Scientist: How does a small helical binder grip a surface where charged arginines lie among small side chains and exposed tyrosines? That is the problem at this site on the TrpR-like protein YerC/YecD, and the binder has 94 residues to work with.

The target sequence is: MNDKLKDNQTDLLFAAILSLESIEECYAFFEDISTIAEMKSLAQRFQVALMLRRGHTYADICQVTGVSTATISRVNRCLEYGADGYRMVLDRLEQSGQLPETDDRLDNSHENRRNNH

The starting binder is: MSVEEFREAARRFGRILVENGLLPEELVEKDVDIYAKGYEENPDAEKALEDLLEIAVDMMEDGYAAGKISKEEAEEVRKQLLEEYERLKKEYLQ

A model of the two together, with the target as the first chain:
């Protein structure tokens, strides 16, 4: 990922992403550059990373997100020894109070494994 | 399939990836530990083998996109992964 992906075109793309100043601008840019399916896939993987960080089980994550166990394992590998991108961003969002308090889909199942202690 | 049999199945896929330069050997056991978490929660051998194959194929495709292997090498690795998957199915699902 990191070694072979780095080039001037990719750097230019990231410079464009860094120039975005609002969620509205993010929607506009990513609607132009990607498909809806691509954006949904990225958002799902990010939600998986958040749920794994919070200690949710694979079963919980599958139920909430609909993603495969293989996808969960791929995200988990990145959390364990990837480029630290998930951890870095999740730490920042947590510190700024921007992470949701709980996963709303699991709140309706009330007292999943987290509260059995 | 026991958790230890699952771990050995995961190692067999990992070795194919290592032999083709797609996974550092020292990470095989880390990957096995990660995958075992899912199996321990839901010990469905058929689904677990499908998931291991999917993960290994994804890693091969990433290696190809990253230029670590040629198109011909990627096709050969896919064949090796599919053959190993079929052997594991016969071993543990029949």

Colleague: The binder's second helix lies against target Y58, S73, N76, R77, E80 and Y81, and its third against T69, A70, R74 and R77. All structures here are computed, and every verdict on binding is a prediction from a modelled interface, not a measurement. Each step is compared with the incumbent, the best design so far.

Scientist: The first step is K47N. Binder K47, in the third helix, only grazes target T69. What happens?

Colleague: Predicted affinity stays about level. The asparagine grazes T69 too, while binder D51 trades its packing against that threonine for a hydrogen bond. The lysine's charge seems to matter little here, and the starting design remains the incumbent.

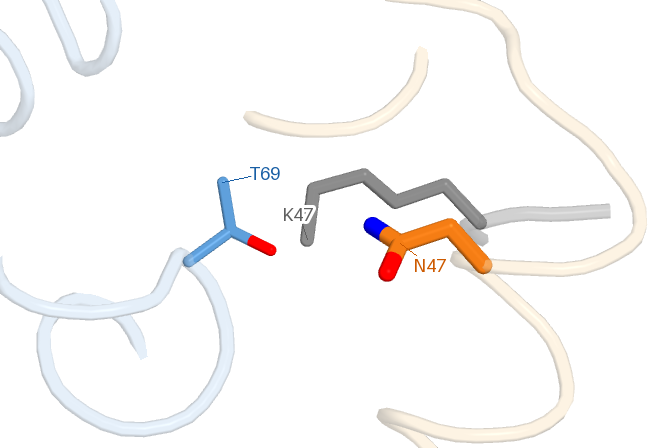
K47N is shown near target T69, with the old side chain gray, the new one orange and target residues blue, as in all the close-ups. The close-ups each come from a single predicted structure, whose polar contacts are dashed; the text counts only contacts that most of the models share.

Scientist: What about D51Y, further along that helix? The binder's aspartate rests against target T69.

Colleague: It is predicted to be harmless, without being a gain. The tyrosine covers both T69 and A70, but binder K37 loses its salt bridge to target E80. There is evidently room for a ring, with no net benefit, so D51 stays.

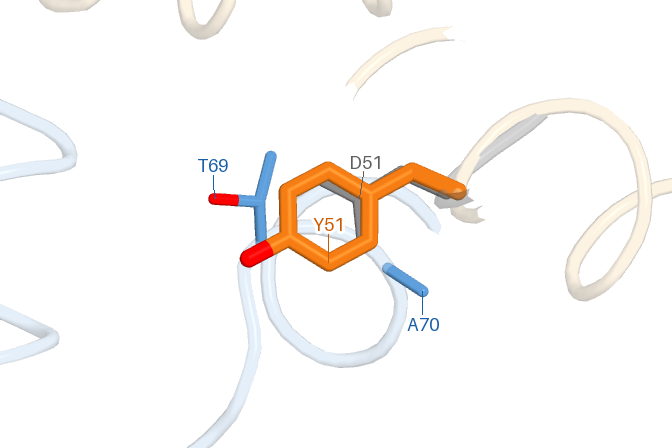
D51Y is shown with target T69 and A70.

Scientist: M59D changes a third-helix methionine that leans on target R77. How does an acid fare?

Colleague: It comes out ahead in the prediction and becomes the incumbent. D59 forms salt bridges with target R74 and R77. Binder D51 gains a hydrogen bond to T69 and I55 touches R74, although D31 loses its own bridge to R77. Methionine can only lie along an arginine, whereas a carboxylate complements its charge, which probably explains the gain.

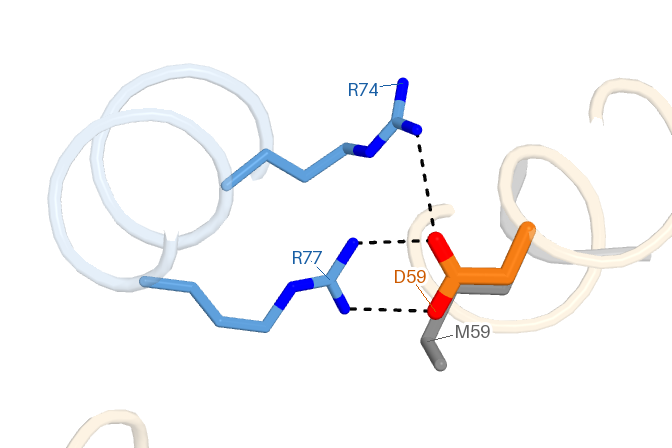
M59D is shown with target R74 and R77.

Scientist: N42L is in the loop after the binder's second helix, where the asparagine has no lasting contact with the target. What follows?

Colleague: Predicted affinity increases, and the leucine is carried forward alongside D59. L42 settles against target A59, and binder D31 goes from packing against R77 to forming a salt bridge with it again. An alanine's methyl group suits a nonpolar partner, so the leucine plausibly turns an idle position into a small hydrophobic contact.

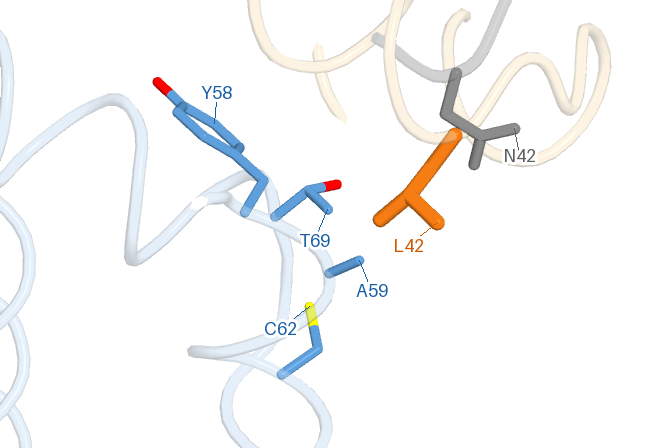
N42L is shown with target Y58, A59, C62 and T69.

Scientist: E54K reverses a charge in the binder's third helix, where the glutamate lies against target A70. Does it matter?

Colleague: The prediction hardly moves. The lysine only brushes A70. An alanine has no charge to pair with, which may be why either sign is tolerated. The incumbent keeps E54.

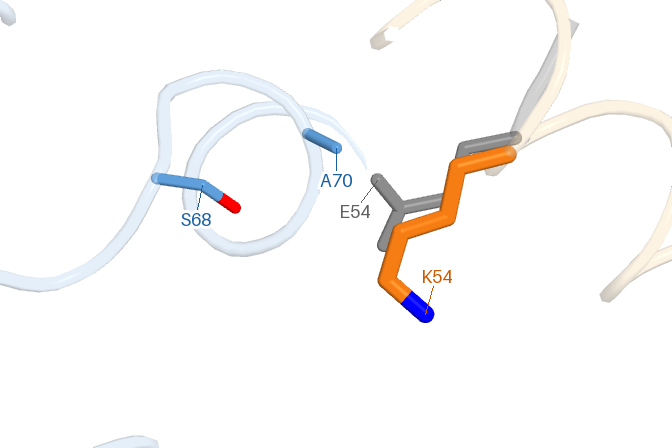
E54K is shown with target S68 and A70.

Scientist: And K37R, in the second helix? In the incumbent, this binder lysine just skims target Y58 and N76.

Colleague: There is no real predicted gain or loss, so K37 stays. The arginine does form a salt bridge with target E80. An exposed ion pair competes with water, though, and this one may be worth little.

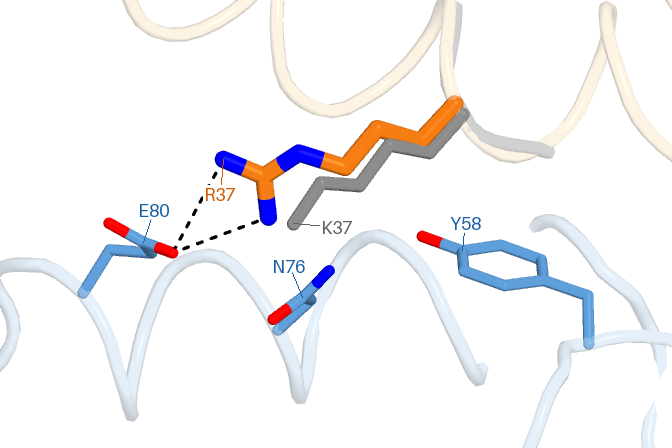
K37R is shown with target Y58, N76 and E80.

Scientist: Y35N is in the same helix. The binder's tyrosine lies across target S73 and R77 and hydrogen-bonds to the arginine. What is the verdict?

Colleague: It is a predicted loss, and Y35 is retained. The binder shifts on the target, and N35 hydrogen-bonds to Y58 and S73. Binder D31 packs against R77, I34 reaches Y81, and G38 makes a backbone hydrogen bond with Y58. However, binder E41 loses its packing against T57 and Y58 and its bond to the Y58 backbone. The ring probably helps seat the helix by offering R77 a broad surface that a short amide cannot provide.

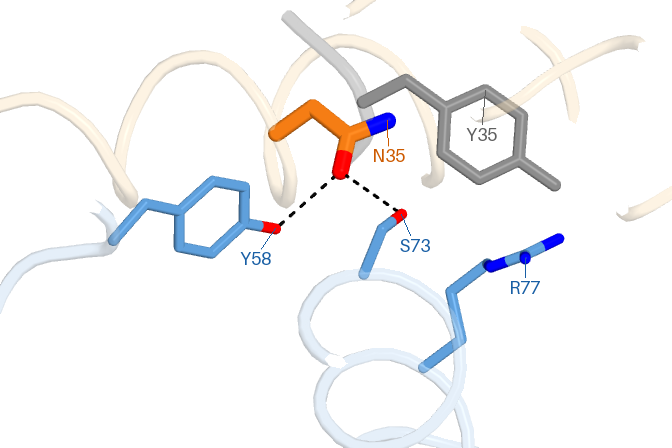
Y35N is shown with target Y58, S73 and R77.

Scientist: G67Q puts a side chain on a binder loop glycine that only just reaches target K4. How does it compare?

Colleague: It finishes about even in the prediction and is not kept. The glutamine finds no steady partner, and binder D59 loses its bridge to R74. This loop seems peripheral, and that particular bridge appears dispensable.

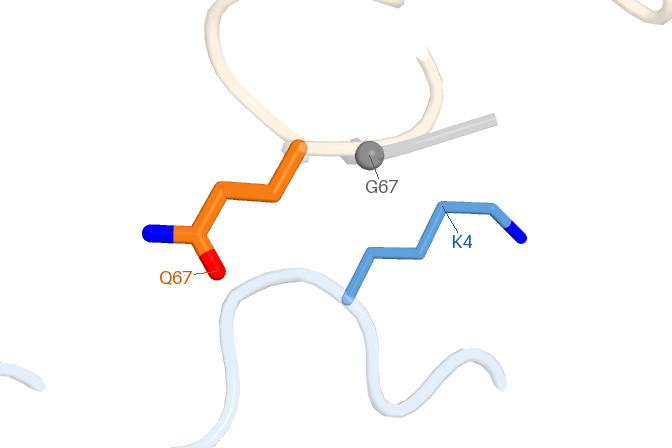
G67Q is shown with target K4.

Scientist: D58P places proline in the binder's third helix, replacing an aspartate that rests against target R74. What does that do?

Colleague: Predicted affinity is essentially unchanged. The proline makes only slight contact with R74. Binder D31 and I34 gain packing with Y81, and D51 with T69, while the D31 bridge to R77, the E41 bond to the A59 backbone and the E54 contact with A70 disappear. Proline usually strains a helix, and these contacts don't clearly explain its tolerance. D58 stays.

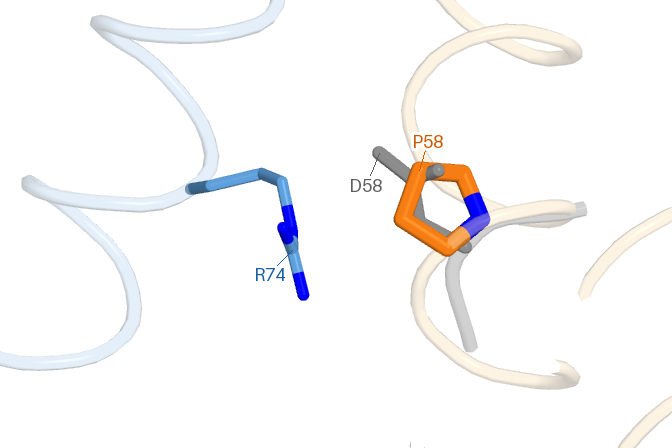
D58P is shown with target R74.

Scientist: Back at binder position 47, the lysine now grazes target S68. What about K47R?

Colleague: The mutation is neutral in the prediction and is left out. Arginine brushes T69, and binder D51 gains packing there. As with asparagine, the side chain seems too marginal to the interface to count.

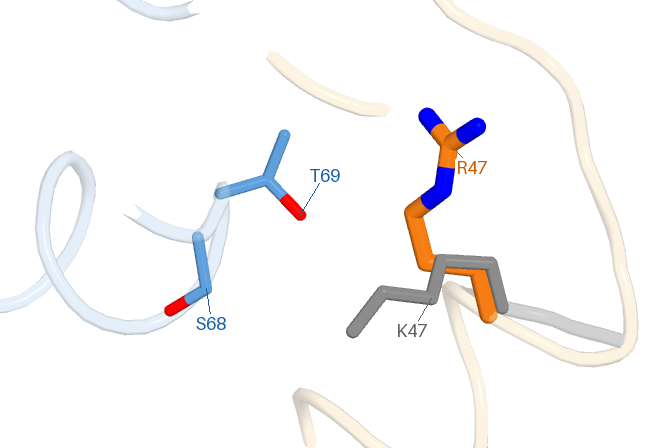
K47R is shown with target S68 and T69.

Scientist: A45D adds an acid early in the binder's third helix, where the alanine has no steady target contact. Any effect?

Colleague: None to speak of is predicted, and A45 remains. The aspartate finds no partner either. Unlike D59, it engages no arginine, suggesting that negative charge needs careful placement to help.

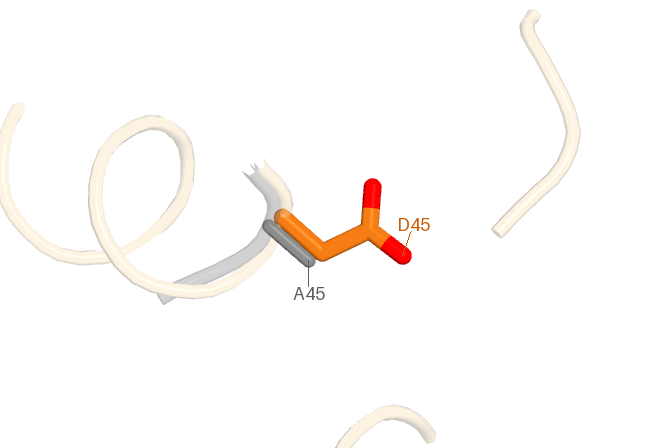
A45D is shown, with no target residue close enough to be drawn.

Scientist: Next is D51V. The binder's aspartate now hydrogen-bonds to target T69 and touches A70. How does valine do?

Colleague: It roughly ties with the incumbent in the prediction and is not adopted. Valine sits against T69 and A70. Binder D31 exchanges its R77 bridge for packing, I34 gains Y81, and E41 loses its bond to the A59 backbone. Together with the tyrosine result, this suggests that nonpolar contact can stand in for the hydrogen bond at 51.

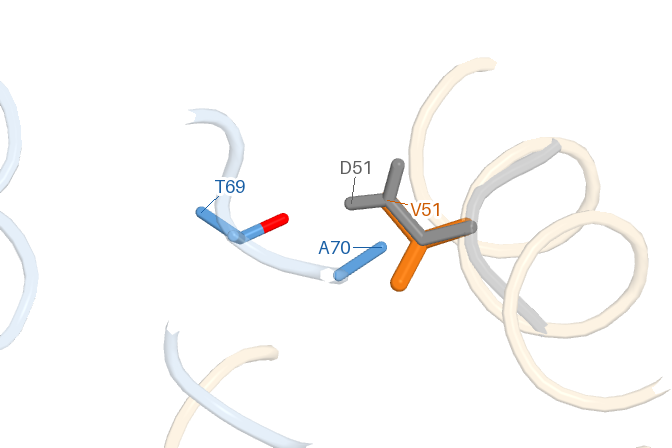
D51V is shown with target T69 and A70.

Scientist: E41A shortens a residue at the end of the binder's second helix. The glutamate lies against target T57 and Y58 and hydrogen-bonds to the backbone of Y58 and A59. What happens?

Colleague: The mutation is predicted to be harmless, though it offers no reason to replace E41. Alanine keeps just a light touch on Y58, binder L42 loses A59, and D59 loses its R74 bridge. The contacts don't explain why giving up so much costs so little.

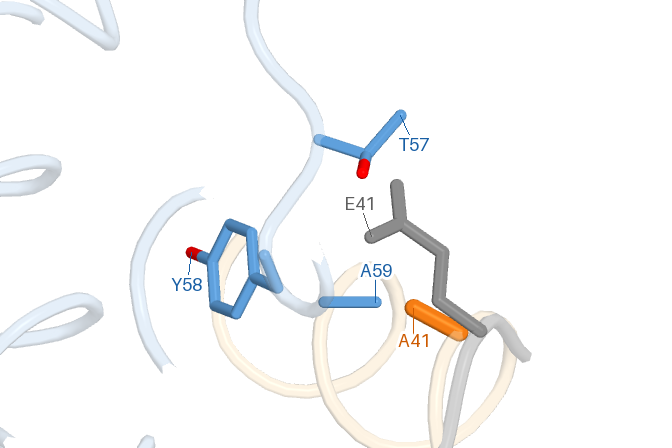
E41A is shown with target T57, Y58 and A59.

Scientist: I55L swaps isomers in the binder's third helix, where the isoleucine contacts target A70. How does it fare?

Colleague: It is predicted to be helpful, and joins L42 and D59 in the incumbent. L55 reaches A70, S73 and R74, and binder K37 regains its salt bridge with E80. Leucine branches further from the backbone, which probably lets it fit over the small residues and along the arginine's stalk. It also favors helices more than isoleucine does.

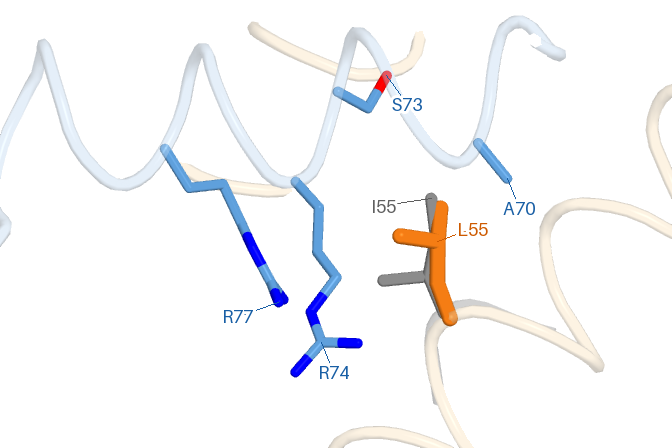
I55L is shown with target A70, S73, R74 and R77.

Scientist: What about E41V? The binder's glutamate still touches target T57 and Y58 and bonds to the backbone of Y58 and A59.

Colleague: This one comes out behind in the prediction, so E41 stays. Valine contacts A59, while binder L42 loses that same residue, E54 loses A70 and D58 loses R74. Alanine also gives up the glutamate's bonds and the L42 contact, so those losses alone are an unlikely cause. Valine's branching next to the backbone may disturb how the helix sits, though the two mutations are tested on slightly different incumbents.

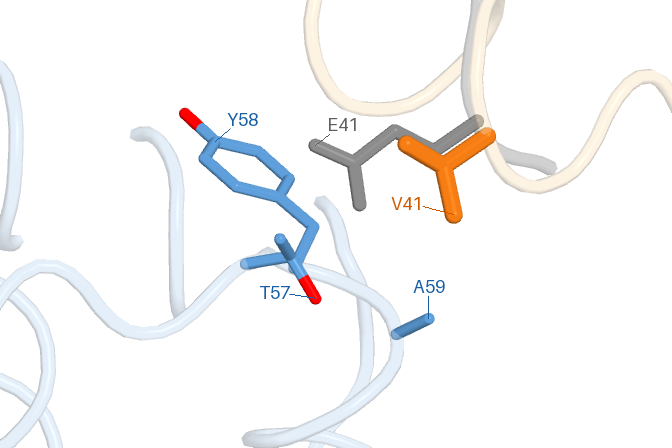
E41V is shown with target T57, Y58 and A59.

Scientist: E75A is in the binder's fourth helix, at a glutamate with no lasting target contact. What changes?

Colleague: Predicted affinity holds steady. The alanine makes no lasting contact either, so the position presumably lies outside the interface. The incumbent is unchanged.

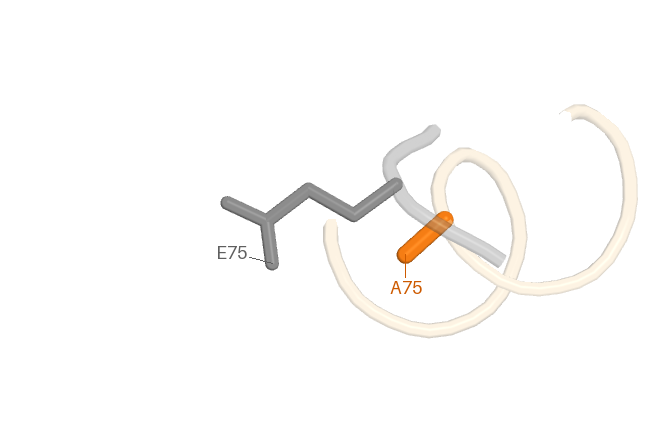
E75A is shown, with no target residue close enough to be drawn.

Scientist: And V77I, in that same binder helix? The valine has no steady partner on the target.

Colleague: The prediction is much the same, and V77 stays. Isoleucine also remains clear of the target. Binder E54 gains a salt bridge to R74 as D58 loses its packing there, probably a minor rearrangement around a flexible arginine.

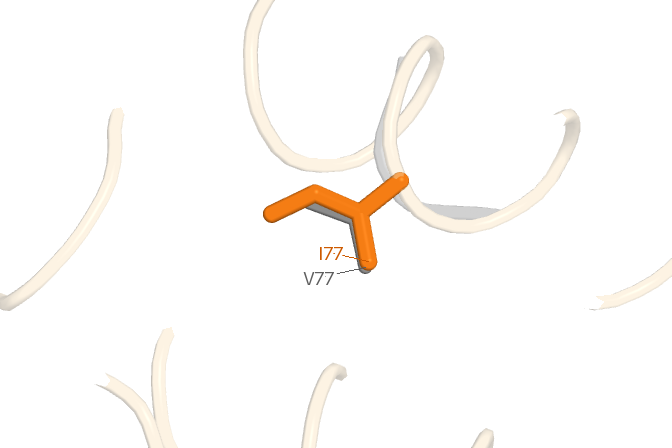
V77I is shown, with no target residue close enough to be drawn.

Scientist: Which design is best overall?

Colleague: The one carrying N42L+I55L+M59D. It comes out far ahead of the starting binder in the prediction, and its interface is modelled with confidence.

Its sequence is: MSVEEFREAARRFGRILVENGLLPEELVEKDVDIYAKGYEELPDAEKALEDLLELAVDDMEDGYAAGKISKEEAEEVRKQLLEEYERLKKEYLQ

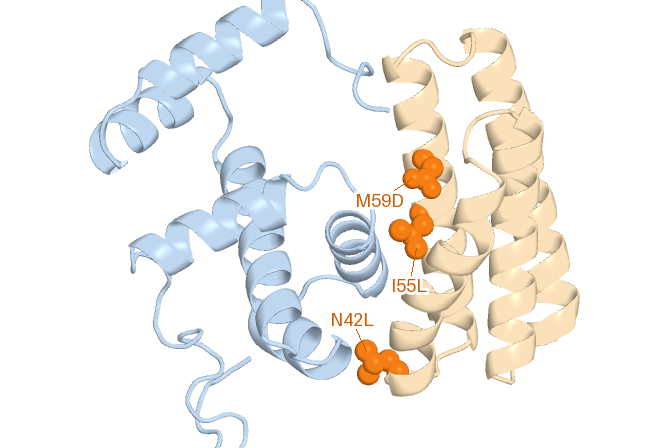
The final complex is shown with the target pale blue, the binder pale orange and the side chains that differ from the start as orange spheres.

Scientist: So what does this target want from a binder?

Colleague: The predictions favor surrounding its arginines with acids and close packing. In the final model, binder D31 and D59 pair with target R77, and D58 pairs with R74, although position 58 tolerates losing its acid. They favor the tyrosine at binder 35, lying across S73 and R77, leucine at 55 against A70, S73 and R74, and leucine at 42 against A59. Binder I34 spans S73, N76, R77 and E80, while L27, K30 and D31 meet Y81, but those positions are untested.

Binder positions 37, 47, 51 and 54 accept the alternatives tried, and mutations away from the interface bring no predicted benefit. The changes to avoid are shrinking Y35 to asparagine and putting valine at 41, where glutamate or alanine does better. An extra salt bridge does not guarantee a predicted gain. The predictions favor an acid placed by the arginines and nonpolar side chains shaped to fit the target's small residues.